# Side-chain requirements for a nanobody against the acetolactate synthase small subunit

The site on the acetolactate synthase small subunit of Streptococcus ruminantium posed a mixed chemical problem. Its strands placed threonines and a glutamine beside nonpolar leucine, valine and cysteine side chains, while the adjoining loops and helices presented acidic groups and backbone carbonyls. A binder had to cover the nonpolar surface while compensating the polar groups it removed from water. None of these nanobodies was made or assayed, and all structures and binding effects were computed.

Target sequence: MRRTLTATLRNAPGVLNRFTGVLSRRQINIESLCVGLTEVEDLAQVTVIVDMASYDEVKQVMKQFDRLIDVVCICDSTDQSYFE

Starting nanobody: EVQLLESGGGEVQPGGSLRLSCAASGFTLSDYAMSWYRQAPGKQREWVSTIKESGNTTYAESVKGRFTISRDNAKNTLYLQMSSLRAEDTAVYYCAKWDVGYSKAYGLPVNIPYWGQGTLVTVKP

Residues were numbered sequentially along each chain, without an antibody numbering scheme. In the starting model, CDR3 lay across the target's strands, CDR2 met the stretch from target D66 to V72, and framework residues covered target V40 and L43. All substitutions were in the binder, and each trial was compared with the current lead, initially the starting nanobody.

## 1. Positions 100 and 110

V to K at position 100 and V to A at position 110, both in CDR3, were together predicted to be beneficial. V100 had rested on target C75, S77 and Q80. Lysine kept the C75 and Q80 contacts and added a hydrogen bond to the backbone of target D76, as its long hydrocarbon stem and donor tip allowed. V110 had only grazed target T6 and T47, whereas alanine packed against target Q45. Contacts from binder A33 to target C73 and binder Y106 to target C34 receded. Neither substitution was isolated, and both entered the current lead.

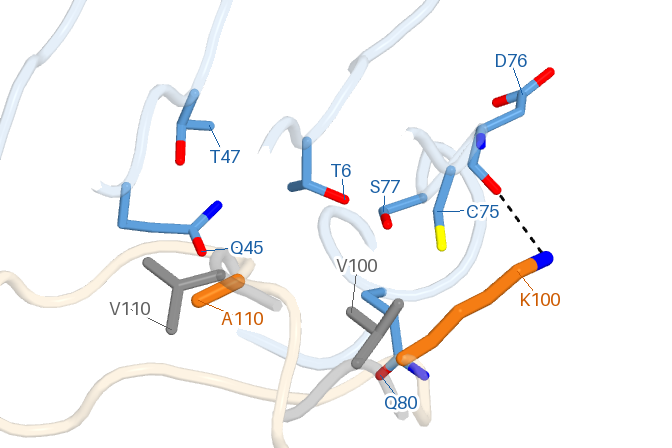
V to K at position 100 and V to A at position 110, with old side chains in gray, new ones in orange, and target residues including Q45, C75 and D76 in blue. In every panel, a dashed line is a polar contact in that particular model; the discussion ignores those that don't recur across predictions.

## 2. Positions 50 and 101

With T to G at position 50 in CDR2 and G to D at position 101 in CDR3, predicted affinity decreased. Glycine gave up the threonine's packing on target V72, and aspartate found no stable partner where G101 had brushed target Q80. Binder K100 also lost its hydrogen bond to target D76. Either substitution could have been responsible, and neither was kept.

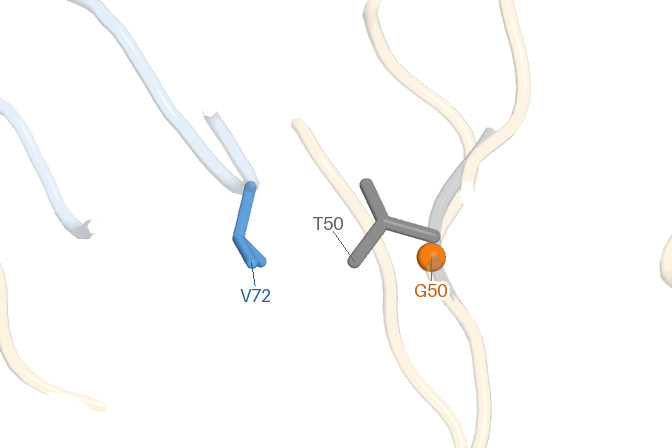
T to G at position 50, beside target V72.

## 3. Positions 33, 58 and 111

A to I at position 33, T to W at position 58 and N to S at position 111, one in each CDR, were predicted to be severely damaging. In the current lead, A33 lightly touched target C73, T58 packed on target I69 and bonded to its backbone, and N111 formed hydrogen bonds with target T6, T8 and Q45. The variant could not be placed reliably on the target and was dropped. Added bulk and lost hydrogen bonds were both plausible causes.

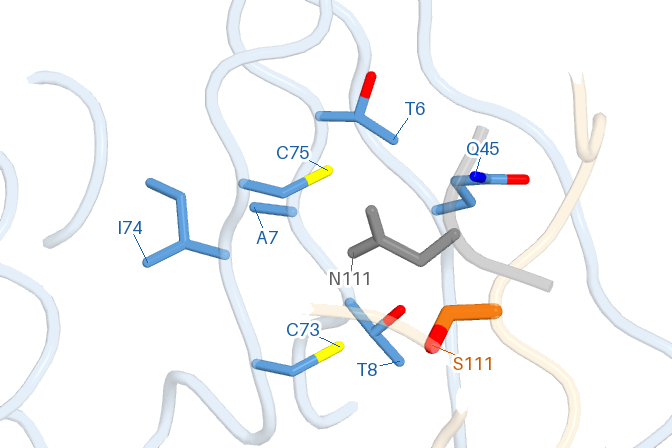
N to S at position 111, with target residues including T6, T8 and Q45.

## 4. Position 111

N to D at position 111 in CDR3 lowered predicted affinity. Aspartate kept one hydrogen bond to target T6 and the main-chain bond to target Q45, but lost those to target T8 and the T6 backbone. Unlike an amide, a carboxylate cannot donate to a backbone carbonyl, and its charge was probably costly to bury beside target C73. The current lead was unchanged.

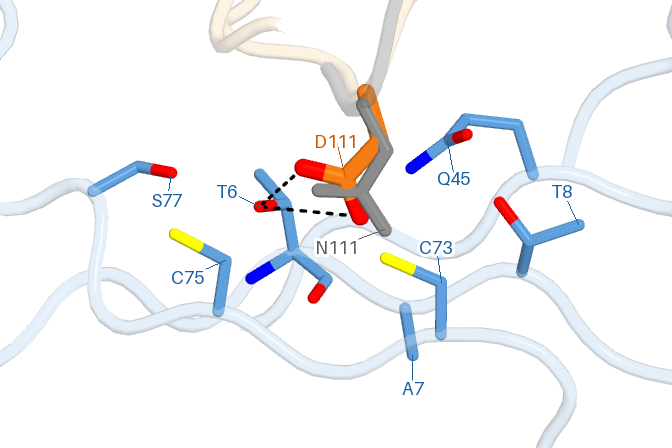
N to D at position 111, with target residues including T6, T8, Q45 and C73.

## 5. Position 100

K to E at position 100 was predicted to be deleterious. Glutamate still lay against target C75 and Q80, but had no side-chain donor for the backbone of target D76. The missing bond, perhaps compounded by a negative charge near that aspartate, offered a likely explanation. Lysine was retained.

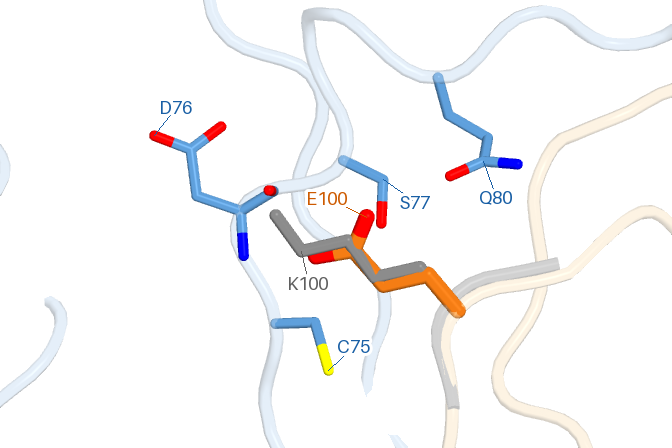
K to E at position 100, near target C75, D76, S77 and Q80.

## 6. Position 52

After K to I at position 52 in CDR2, predicted affinity was far lower. The lysine had packed on target D66 and bonded to the backbones of target D66, L68 and V71, where a helix gave way to a loop. An ammonium group suits such a cluster of carbonyls, whereas isoleucine offers them no donor. This probably explained why no dependable binding mode emerged, and the substitution was rejected.

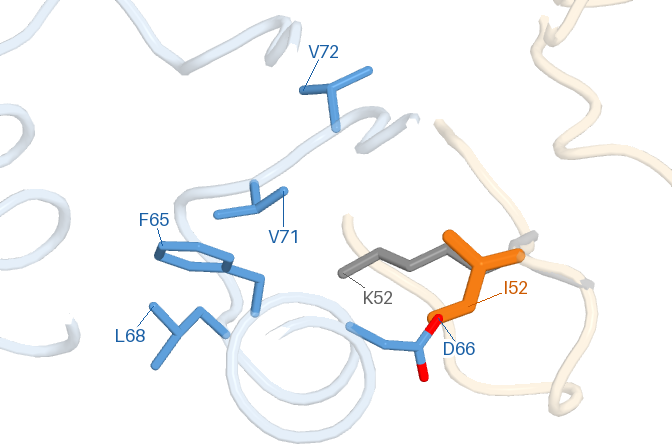
K to I at position 52, overlaid on the earlier design's pose near target D66, L68 and V71.

## 7. Position 50

T to N at position 50 was inferior by the score. Asparagine preserved the packing on target V72 and even added a hydrogen bond to its backbone. However, the bonds from binder R45 to target E41 and from binder T58 to target I69 disappeared. The local gain may have come at the expense of the wider fit, and threonine stayed.

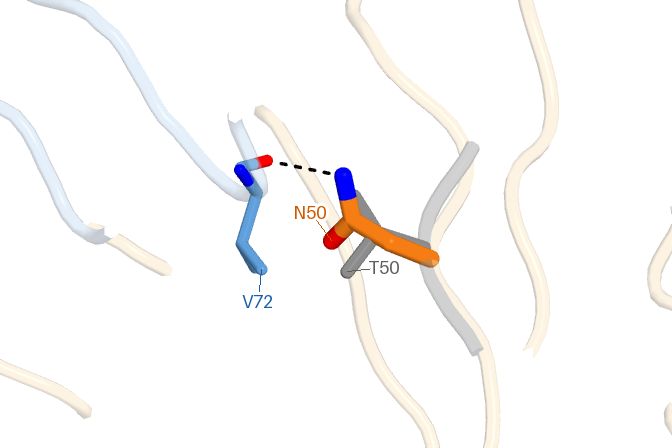
T to N at position 50, beside target V72.

## 8. Positions 104, 108 and 111

K to Y at position 104, L to V at position 108 and N to L at position 111, all in CDR3, increased predicted affinity. Position 104 had no persistent target contact in either form, and valine covered target C34 and T47 as leucine had. At position 111, the asparagine's hydrogen bonds gave way to leucine packing on target T6, A7, C73, I74 and C75. Binder Y106 also gained contacts with target C34 and Q45, while binder P109 and A110 lost some packing.

A hydrophobic side chain plausibly suited the largely nonpolar patch around position 111, although its contribution was not separated from the others. All three substitutions were carried forward.

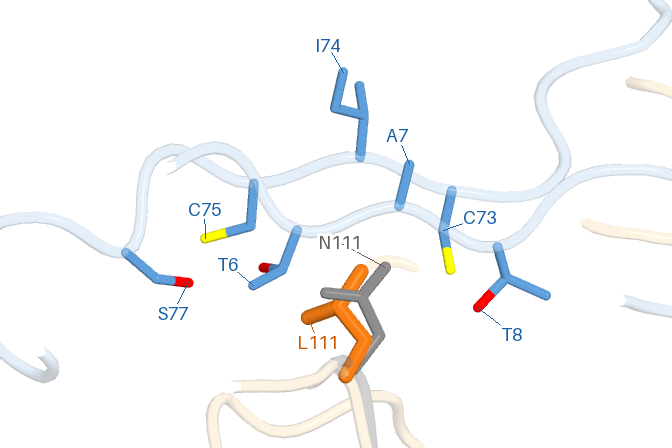
N to L at position 111, with target residues including T6, A7, C73, I74 and C75.

## 9. Positions 101 and 109

G to T at position 101 and P to A at position 109 were predicted to be strongly deleterious. G101 had barely reached target Q80, while P109 had packed on target T4 and made a main-chain hydrogen bond to target T47. No reliable complex was obtained for the variant. Because glycine permits unusual backbone angles and proline restricts them, either replacement may have altered the shape of CDR3. Both were discarded.

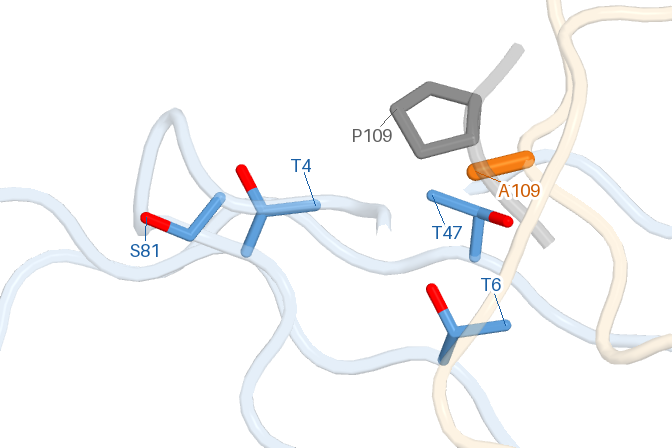
P to A at position 109, near target T4, T6, T47 and S81.

## 10. Position 56

N to Q at position 56 in CDR2 gave lower predicted affinity. Asparagine had formed a hydrogen bond with target D66, whereas glutamine only skimmed target D66 and R67. The amide was the same, so the extra methylene probably moved it out of bonding position. The current lead kept asparagine.

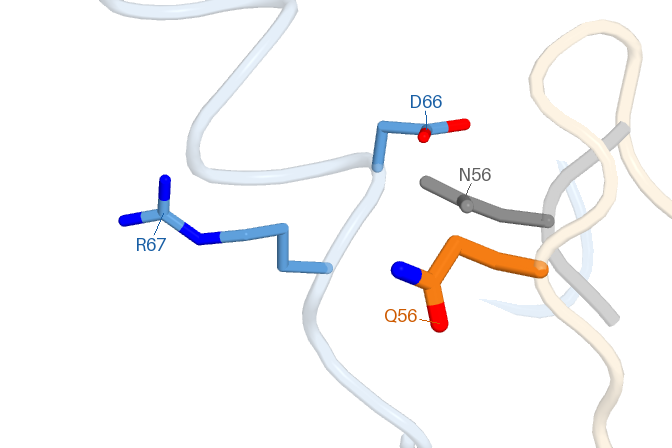
N to Q at position 56, beside target D66 and R67.

## 11. Position 113

P to Q at position 113 in CDR3 was predicted to be advantageous. Neither residue made a lasting contact with the target. Elsewhere, the backbone of binder W47 gained a hydrogen bond to target D42, while binder R45, L111 and W115 lost contacts with target E41, I74 and V40, respectively. These shifts suggested a small repositioning but did not explain the gain. The variant became the current lead.

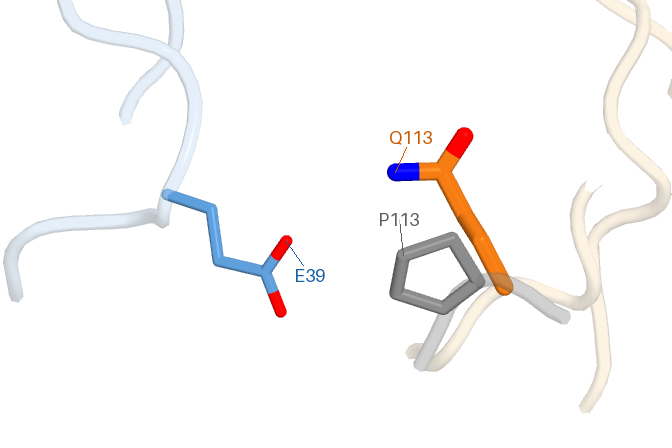
P to Q at position 113, shown with target E39.

## 12. Positions 52 and 102

When K to I at position 52 was combined with Y to H at position 102, predicted affinity decreased sharply. The lysine had bonded to the target backbone at D66, L68 and V71, and the CDR3 tyrosine had rested on target E84. The variant had no well-defined placement and was set aside. Isoleucine alone had done the same in trial 6, so little could be inferred about histidine.

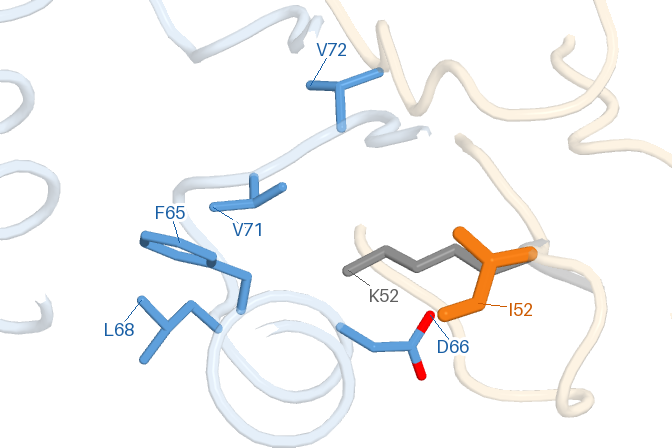
K to I at position 52, superimposed on the earlier design's pose with target F65, D66, L68, V71 and V72.

## 13. Position 100

K to Q at position 100 was predicted to be neutral. Glutamine kept the contact with target C75, added packing on target S77 and Q80, and exchanged the bond to the target D76 backbone for one to S77. Together with trial 5, this suggested that a side-chain donor mattered more here than positive charge. Lysine remained in the current lead.

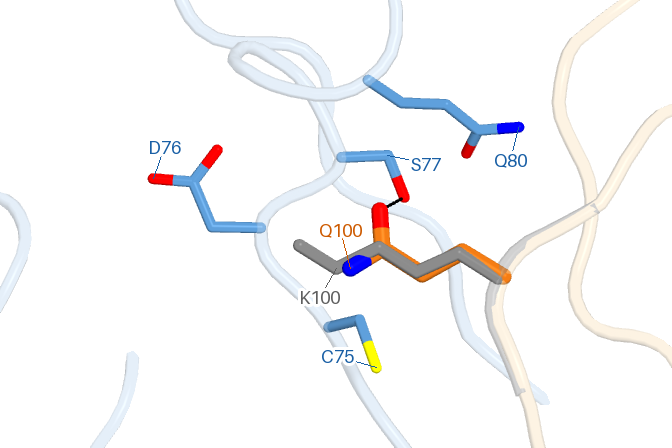
K to Q at position 100, near target C75, D76, S77 and Q80.

## 14. Positions 33 and 108

A to I at position 33 in CDR1 and V to Y at position 108 in CDR3 were far inferior by the score. Position 33 still met target C73, and position 108 still met target C34 and T47. However, binder W47 lost its bond to target D42, and binder Y106 lost its packing on target Q45. The larger side chains may have displaced their neighbors, but these modest changes did not fully account for so large an effect. Neither substitution was adopted.

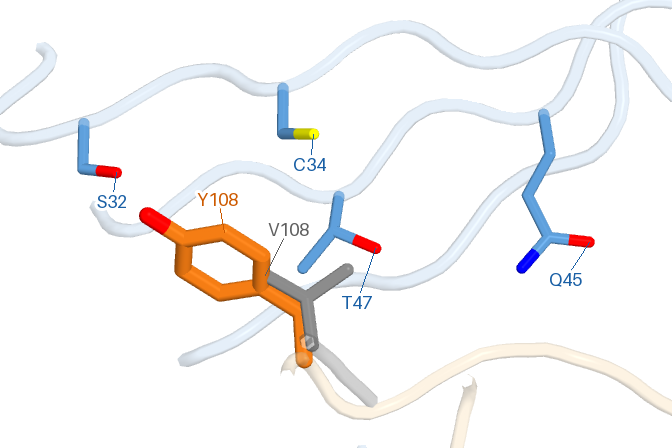
V to Y at position 108, near target S32, C34, Q45 and T47.

## 15. Positions 58, 98 and 109

T to I at position 58, W to Y at position 98 and P to G at position 109 resulted in much lower predicted affinity. Isoleucine lacked the hydroxyl of T58, which had bonded to the target I69 backbone. Tyrosine offered a smaller ring where W98 had covered target T8 and C73, and glycine probably loosened CDR3 beside target T4 and T47. The modelled complex was too uncertain to distinguish these effects, and the current lead stood.

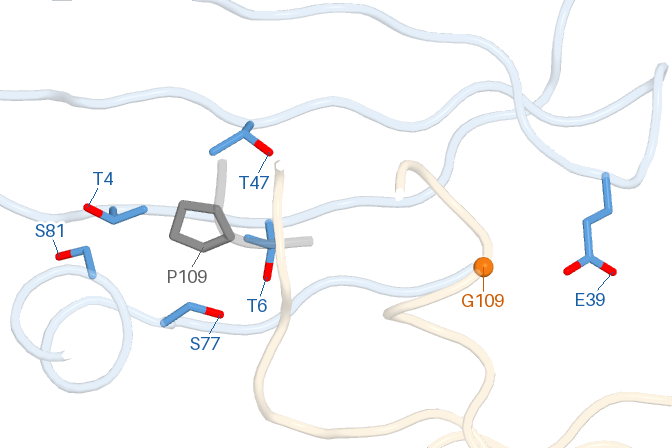
P to G at position 109, overlaid on the earlier design's pose with target residues including T4, T6 and T47.

## 16. Positions 100, 109 and 110

K to F at position 100, P to Q at position 109 and A to H at position 110 were predicted to be highly damaging. Phenylalanine packed on target C75, S77 and Q80 but lost the bond to target D76. Glutamine left target T4 for Q45 while still bonding to T47. Histidine, where alanine had made only glancing contact, packed on target T6 and C75 and formed a main-chain bond to Q45.

In CDR2, binder K52 lost its bond to target L68, and in the framework W47 lost its bond to target D42. The extra CDR3 packing may therefore have shifted the whole nanobody. None of the three was kept.

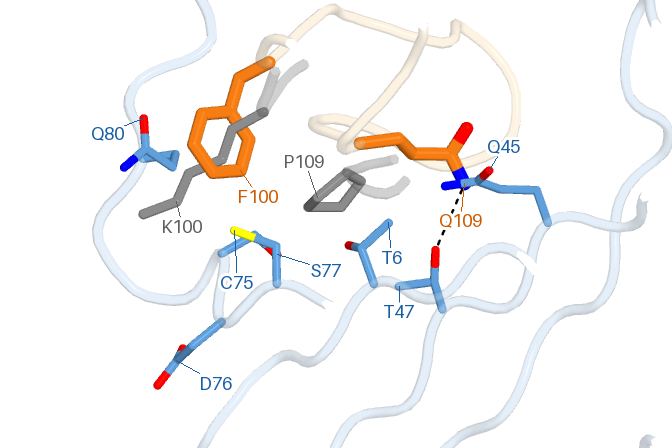
K to F at position 100 and P to Q at position 109, with target residues including Q45, T47, C75 and D76.

## 17. Position 52

K to I at position 52 was predicted to be strongly deleterious. As in trial 6, removing the donor for the target backbone at D66, L68 and V71 left no credible binding mode. The CDR3 substitutions acquired since then apparently could not compensate, and lysine was retained.

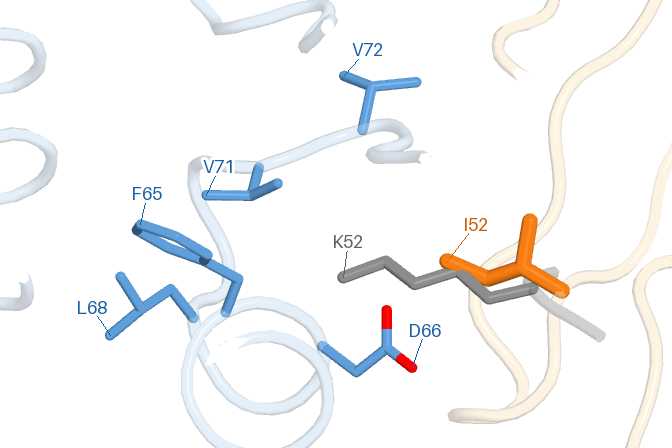
K to I at position 52, near target F65, D66, L68, V71 and V72.

## The final design

The best design was the one from trial 11. It carried V to K at position 100, K to Y at position 104, L to V at position 108, V to A at position 110, N to L at position 111 and P to Q at position 113, all in CDR3. Its predicted affinity was far higher than that of the starting nanobody, and its interface was modelled with confidence.

Final nanobody: EVQLLESGGGEVQPGGSLRLSCAASGFTLSDYAMSWYRQAPGKQREWVSTIKESGNTTYAESVKGRFTISRDNAKNTLYLQMSSLRAEDTAVYYCAKWDKGYSYAYGVPALIQYWGQGTLVTVKP

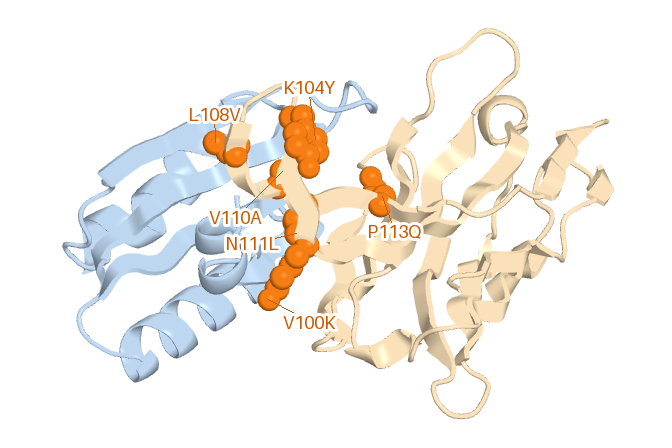
The final complex, with the target in pale blue, the binder in pale orange and the side chains that differ from the start as orange spheres.

## What the target wanted from a binder

The predictions favored precisely placed polar groups in CDR2. The clearest was lysine at position 52, facing the backbone carbonyls of target D66, L68 and V71. Asparagine was preferred to glutamine at position 56 beside target D66, and threonine to asparagine at position 50 on target V72. Binder T58 on target I69, and framework Y37 and W47 around target L43, also carried the modelled interface but were not varied individually.

In CDR3, the predictions favored a long side chain with a donor at position 100, either lysine or glutamine. Combined substitutions gave less direct support for leucine at position 111 against target A7, C73 and C75, for compact residues at positions 108 and 110, and for retaining W98, G101 and P109. Glutamine was preferred to proline at position 113 despite having no steady contact.

The predictions argued against isoleucine at position 52 and acidic side chains at positions 100 and 111. Less certainly, they disfavored added bulk at positions 33 and 108 and any of the tested replacements for proline at position 109. New local contacts did not ensure higher predicted affinity, so each had to be weighed against changes across the rest of the interface.